A tyrosine on a β-strand, with glutamates for neighbours, was the landmark of this site on a DUF5753 domain-containing protein from Pseudomonadota. The binder was a nanobody. All structures and binding changes described here were computed, and none was measured in the lab.

Target sequence: MIGELEAGRERLLSAPASRRLLSLLRQRLQSITRNIYIVRHIPEQYEELYDILVDGTTIVYVELPRDASSTEIVFEKSSVKEYLDAHRRMTKPDRRKLELALELAQQ

Starting nanobody: QVQLQESGGGLVQPGGSLRLSCTASESNVNIHLTGWYRQISGKERELVARIRSESGSTDYSDSVKGRFTITRDNTKNTVYLQMNSLKRGDTAVYYCNARYFIKGVGHEIWGQGTQVTVSS

Computed backbone of the complex, before any changes:
């Protein structure tokens, strides 16, 4: 699970397939460091859904259409506290993944 | 907590019409996307139609274009699916789906489903 979080970060930061997501994050955030972890990813029929931990303090929610011509991008920010309050009933694996990401973000 | 109330399913002859409705239980949540998916027996759930609250932009599957129309009544927090020229292949369980935000946190919820049966 730690390896999954770190591999996912490296793919986000360097893989061609993640360029659109990375570009969106750079555009909407003032700066991006390596303190960034994808904590949830759901491939839907027409778009990718992400929850991304940024700088250990912020959860960014993204809906990214696979059709690059689409303007229906969703980008929302919340605090870790608000995210945890909204997800009190997450599965044990999802909860552990988020907790590990928070620990990694503090180092 | 948001809940979705679906209605309008039933039995109809080929060529007939039905209107599905989906009402969200909370009027003060920011619902940004509402739609209908269906599950035809033996197949995976698939998008039928959806509508964005702000832009009014719609997506339809190719199999229903020209026959189905999705509309939204913001005053009732309700989305409608008008289904015309129904075919036997439209027989499925139809599920309402909504995505919304509370304090910047995204949520997705599903209705319990309503059966539509097209048969003579």
């Amino acid at each position: 699970m730690i390896g999954e979080l770190e591999a996912g970060r490296e793919r986000l930061l360097s893989a061609p397939a993640s360029r659109r997501l990375l570009s969106l994050l750079r555009q909407r955030l003032q700066s991006i460091t390596r303190n960034i972890y994808i904590v949830r990813h759901i491939p839907e029929q027409y778009e990718e859904l992400y929850d991304i931990l940024v700088d250990g303090t912020t959860i960014v929610y993204v809906e990214l259409p696979r059709d690059a011509s689409s303007t229906e991008i969703v980008f929302e920010k919340s605090s870790v506290k608000e995210y945890l309050d909204a997800h009190r009933r997450m599965t044990k694996p999802d909860r552990r993944k988020l907790e590990l990401a928070l620990e990694l973000a503090q180092q | 907590q948001v809940q979705l109330q679906e209605s309008g399913g039933g039995l109809v002859q080929p060529g007939g019409s039905l209107r599905l409705s989906c009402t969200a239980s909370e009027s003060n949540v920011n619902i940004h996307l509402t739609g209908w998916y269906r599950q035809i027996s033996g197949k995976e759930r698939e998008l039928v139609a959806r509508i964005r609250s702000e832009s009014g932009s719609t997506d339809y599957s190719d199999s229903v274009k020209g026959r189905f129309t999705i509309t939204r009544d913001n005053t009732k927090n309700t989305v409608y699916l008008q289904m015309n020229s129904l075919k036997r292949g439209d027989t499925a369980v139809y599920y309402c789906n909504a995505r919304y935000f509370i304090k910047g946190v995204g949520h997705e919820i599903w209705g319990q489903g309503t059966q539509v049966t097209v048969s003579s």

Residues are numbered sequentially along each chain, without an antibody numbering scheme. That tyrosine, Y61, shared the target's strands with E47, L49, E63, V74 and E76. Loops supplied E44, Y46 and E72, and a helix supplied E82, Y83 and A86. Each variant was compared with the parent sequence, meaning the best design up to that point.

## F101Y and E108Q

Given F101Y and E108Q, both in CDR3, the variant was expected to far surpass the starting nanobody in binding. Binder F101 had packed against target Y61, V74 and E76, and the tyrosine retained V74 and E76. Binder E108 had sat near the like charge of target E44, whereas the neutral glutamine just grazed E44 and L49. Relief of repulsion was a plausible benefit, although neither mutation was tested alone. Both were carried forward.

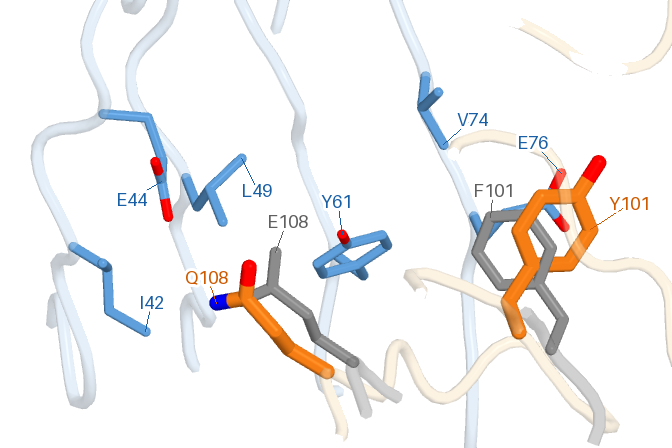
F101Y and E108Q near target E44, Y61, V74 and E76, with old side chains in gray, new ones in orange and target residues in blue. These views use one predicted model apiece and draw its polar contacts as dashes; the text goes by what most predictions agree on, which may be fewer bonds.

## Y101I

For Y101I, the predicted verdict was an improved binder. The tyrosine had rested on target V74 and E76, while isoleucine packed against Y61 and E76. A compact, branched hydrocarbon may have fitted beside the Y61 ring more comfortably. I101 joined the parent sequence.

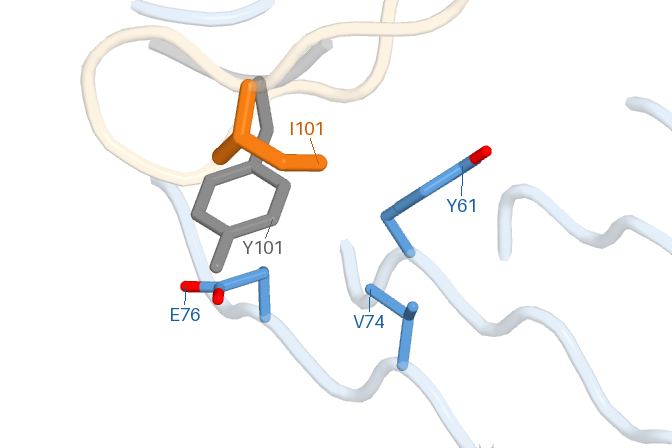
Y101I beside target Y61, V74 and E76.

## G104H

With G104H in CDR3, the binder ended up binding worse in the model. Glycine had only brushed target Y61, E76, K77 and S78. Histidine hydrogen-bonded to E76 and packed against K77, so added contacts did not ensure a better result. The loop may have needed glycine's small size or backbone freedom, and G104 stayed.

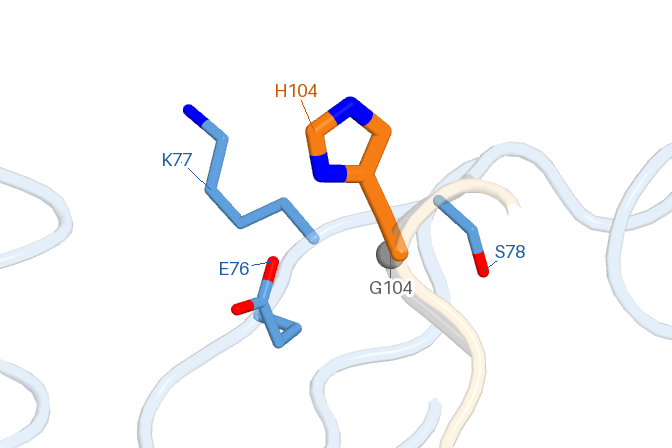
G104H with target E76, K77 and S78.

## D59Q

D59Q, in CDR2, was a predicted gain for binding. The aspartate had packed against target Y46, which glutamine scarcely reached. Nearby, binder L47 gained a backbone hydrogen bond to target Q45, while binder Y37 lost its hydrogen bond to E44. These exchanges gave no clear explanation, but shedding a negative charge probably suited the acidic surface. Q59 was kept.

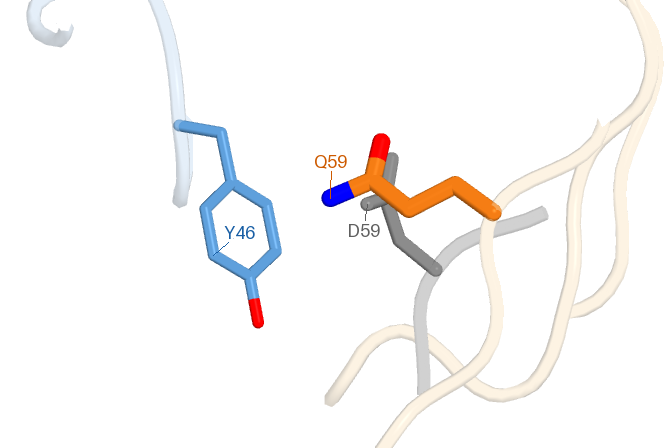
D59Q next to target Y46.

## R99F

For the binder carrying R99F in CDR3, predicted association was strongly disfavored relative to the parent sequence. Arginine had formed salt bridges with target E47 and E63 and packed against both, as well as L49. Phenylalanine offered bulk with no way to pair with carboxylates, and the variant could not be placed reliably on the target.

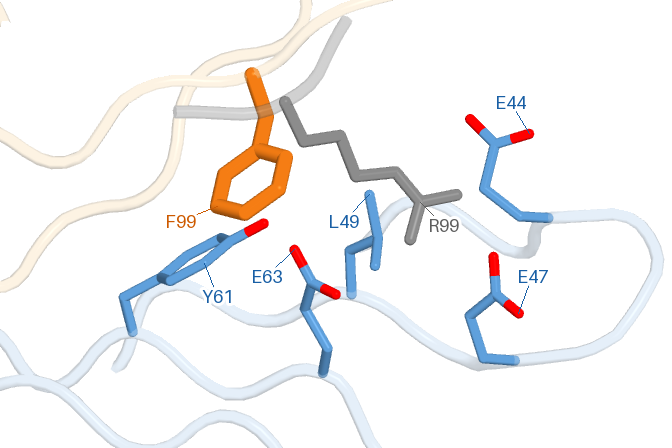
R99F laid onto the parent's pose, with target E44, E47, L49, Y61 and E63.

## R99G

When edited by R99G, the binder was predicted to bind much less strongly. Glycine made no lasting contact, giving up the arginine's salt bridges and packing. Binder Q108 also traded the hydrogen bond it now had with target E44 for one with R40. Since no bulk was added, the likely cost was the missing arginine itself.

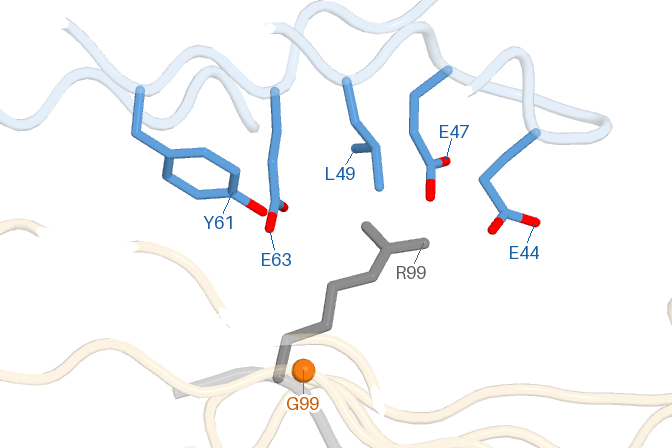
R99G among target E44, E47, L49, Y61 and E63.

## G106V

Given G106V in CDR3, the variant was expected to fall far short of the parent sequence. Glycine had lain lightly against target Y61 and H87. Valine packed on Y61, but binder R99 lost its packing on E47, V105 its packing on Y83, and Q108 its hydrogen bond to E44. A side chain here seemed to unseat other parts of the loop.

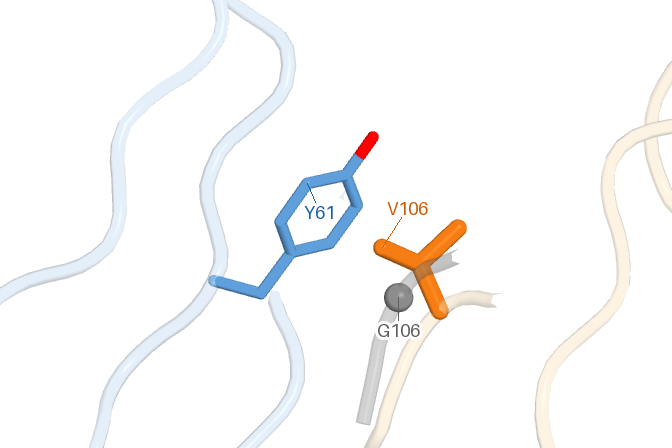
G106V against target Y61.

## G106P and Q108D

The computed verdict on G106P with Q108D was a severely impaired binder. Proline packed against target Y61, and binder R99 and V105 lost the same packing as with valine. Aspartate gave up the glutamine's hydrogen bond to target E44 and found no stable partner. Either a stiffened loop or the restored negative charge could have been responsible.

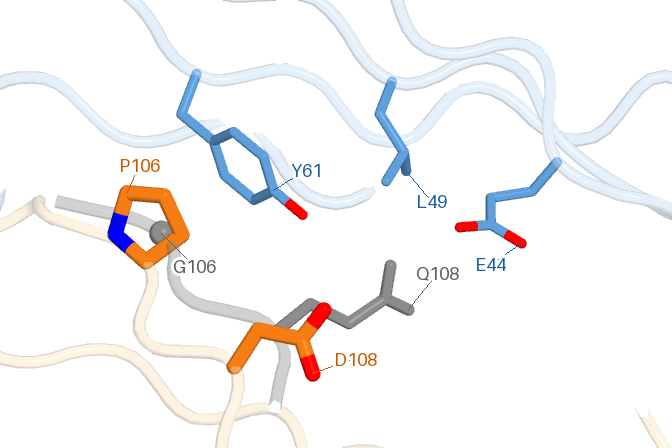
G106P and Q108D with target E44, L49 and Y61.

## R99S

As for R99S, the binder ended up with much weaker predicted binding. Serine only grazed target E63 and replaced neither the salt bridges nor the packing of arginine. Binder R52 picked up a salt bridge to E63 without rescuing the variant. Polarity alone appeared insufficient at position 99.

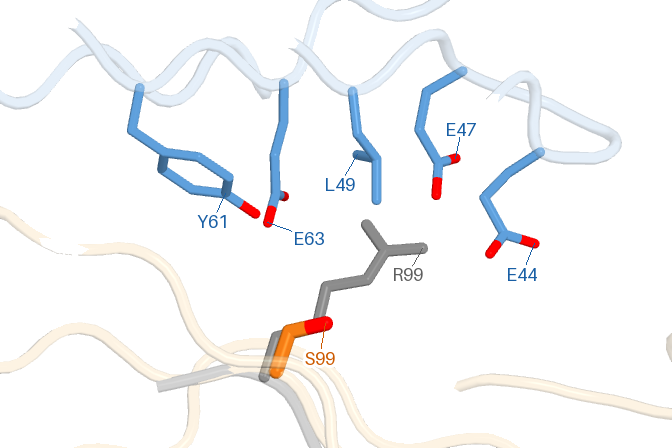
R99S near target E44, E47, L49, Y61 and E63.

## G104M and G106F

Together, G104M and G106F were a large predicted loss for binding. Both glycines had lain close to the target's strands around Y61. With bulky side chains in their place, the model found no dependable binding arrangement. Crowding was plausible, but there were no trustworthy new contacts to interpret.

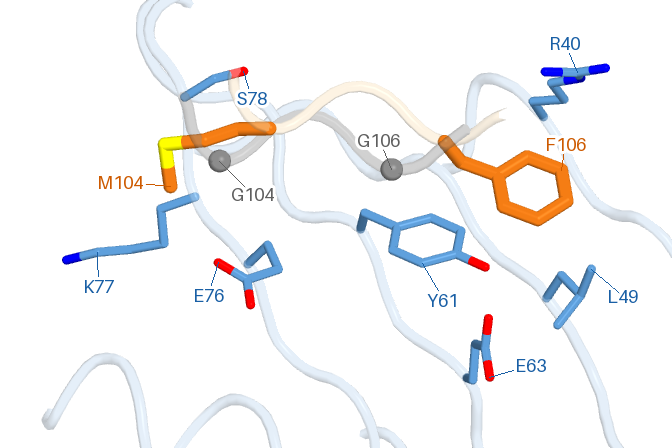
G104M and G106F with target L49, Y61, E63, E76, K77 and S78.

## R50Y

For the binder carrying R50Y in CDR2, predicted association was about on par with the parent sequence. Arginine's salt bridge to target E47 gave way to a hydrogen bond and packing from tyrosine. Binder R52 gained a salt bridge to E47, which may have compensated for the lost charge. With no clear advantage to the change, R50 remained.

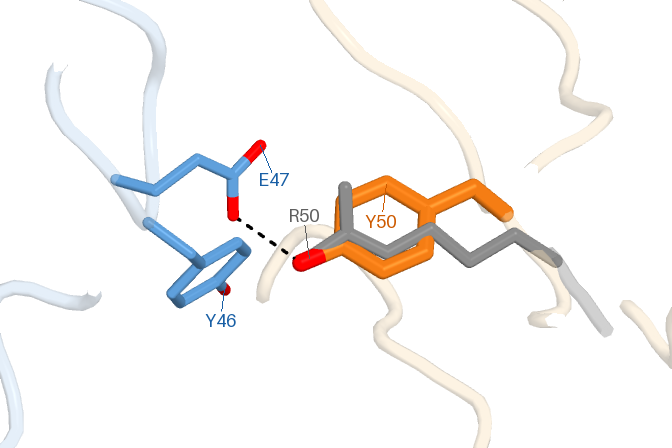
R50Y beside target Y46 and E47.

## K103R and G104Y

With CDR3 edited by K103R and G104Y, the binder was expected to bind far less strongly. Lysine had packed on target E82, whereas arginine lay against D85. Tyrosine packed on E76, which glycine had merely brushed, and binder V105 lost E82 while gaining H87. The loop tip seemed to have shifted along the helix, though neither mutation could be singled out.

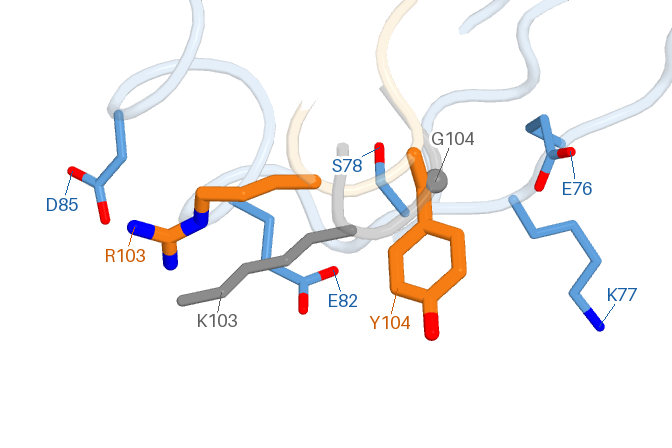
K103R and G104Y with target E76, K77, S78, E82 and D85.

## R50K and G104A

Given R50K and G104A, the variant was predicted to bind far more weakly than the parent sequence. Lysine preserved the salt bridge to target E47. Alanine packed against target I59 and K77, and binder V105 again lost E82, although K103 gained a salt bridge to it. The pattern suggested that even a methyl group disturbed the loop, but a cost from R50K was not excluded.

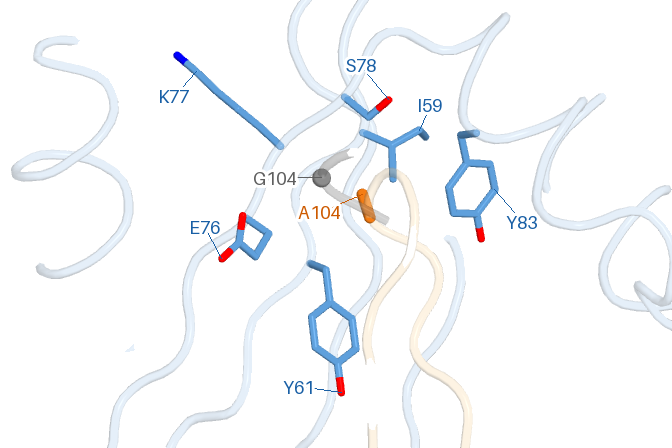
G104A among target I59, Y61, E76, K77, S78 and Y83.

## R52M and R99H

For R52M in CDR2 combined with R99H, the modelled verdict was an impaired binder. Methionine kept the packing on target E72 but lost the salt bridge. Histidine packed against L49 and E63 and hydrogen-bonded to E63, but formed no salt bridge and did not reach E47. This partial imitation of arginine may explain why the decline was milder than with other replacements at 99, although the paired mutation clouded the comparison.

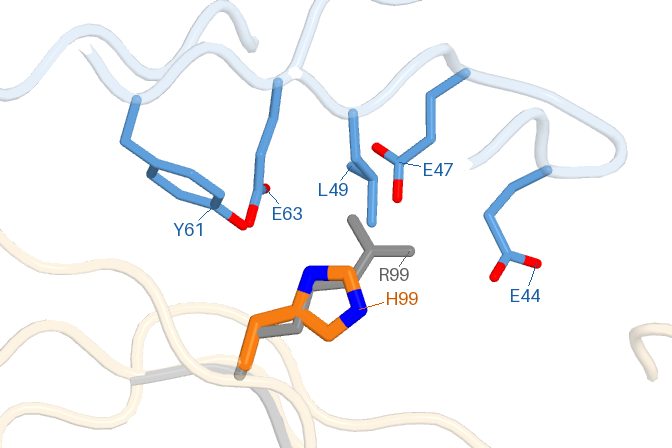
R99H with target E44, E47, L49, Y61 and E63.

## S57K and G104M

With S57K in CDR2 and G104M, the binder ended up far worse in predicted binding. Lysine turned serine's slight contact with target E72 into a salt bridge. Methionine only skimmed E76, K77 and S78, while binder V105 again lost E82 and gained H87. Any benefit from the new charge pair may have been outweighed by disturbance of CDR3.

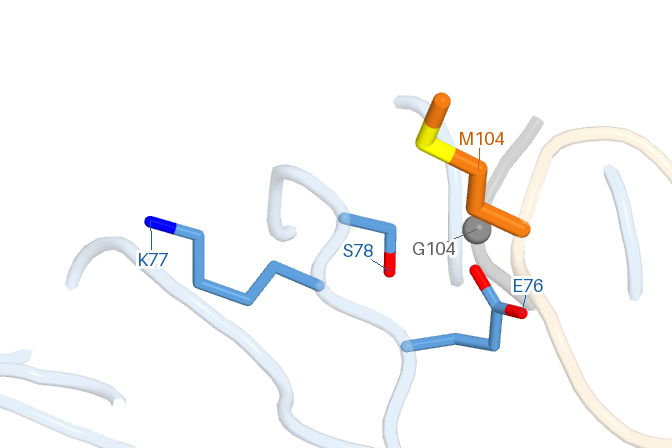
G104M near target E76, K77 and S78.

## R50L and G106M

The pair R50L and G106M was a predicted loss for binding. Leucine gave up the salt bridge to target E47 and only grazed Y46, while binder R52 took over the pairing with E47. Methionine packed against Y61, but binder R99 lost its packing on E47 and V105 its packing on E82. The loss was smaller than with valine at 106, so size alone did not explain that position's behavior.

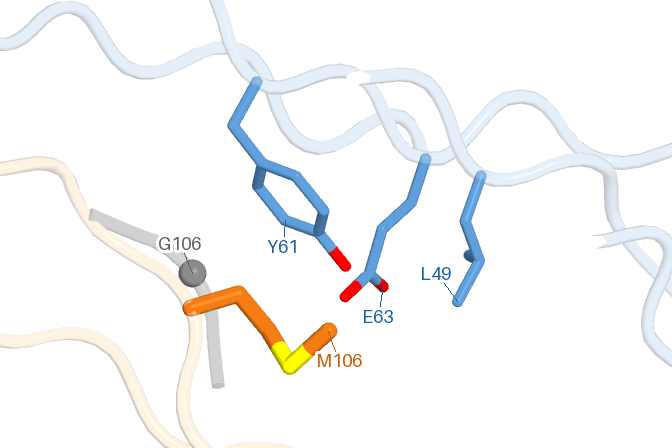
G106M with target L49, Y61 and E63.

## What the target wanted

The best design carried D59Q, F101I and E108Q. It had a confidently modelled interface and was predicted to bind far better than the starting nanobody.

Final sequence: QVQLQESGGGLVQPGGSLRLSCTASESNVNIHLTGWYRQISGKERELVARIRSESGSTQYSDSVKGRFTITRDNTKNTVYLQMNSLKRGDTAVYYCNARYIIKGVGHQIWGQGTQVTVSS

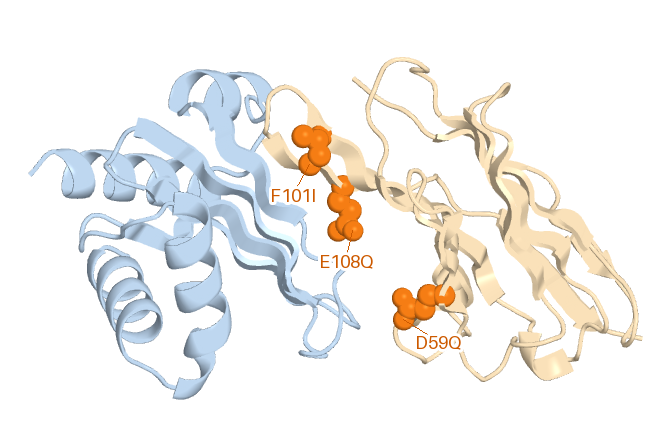
The final complex, with the target in pale blue, the binder in pale orange and side chains that differ from the start as orange spheres.

The predictions favored a binder that met the target's glutamates with positive or neutral polar side chains. Binder R99 was central, bridging E47 and E63 while packing on L49, and no replacement matched it. Binder H32 hydrogen-bonded to E63 and R52 paired with E72. Position 50, facing E47, accepted arginine or tyrosine. Glutamine was preferred to the original acidic residue at 59 and, with less direct evidence, at 108, where it hydrogen-bonded to target E44.

For packing, the predictions favored isoleucine at binder position 101, against target Y61 and E76. Binder V105 rested on the helix at E82, Y83 and A86, with K103 also on E82, and framework L47 held the target loop at Q45 and Y46. The changes to avoid were replacing R99, adding negative charge near the target's glutamates, and substituting G104 or G106. Every variant lacking either glycine was predicted to bind worse, even when the new side chain made contacts of its own.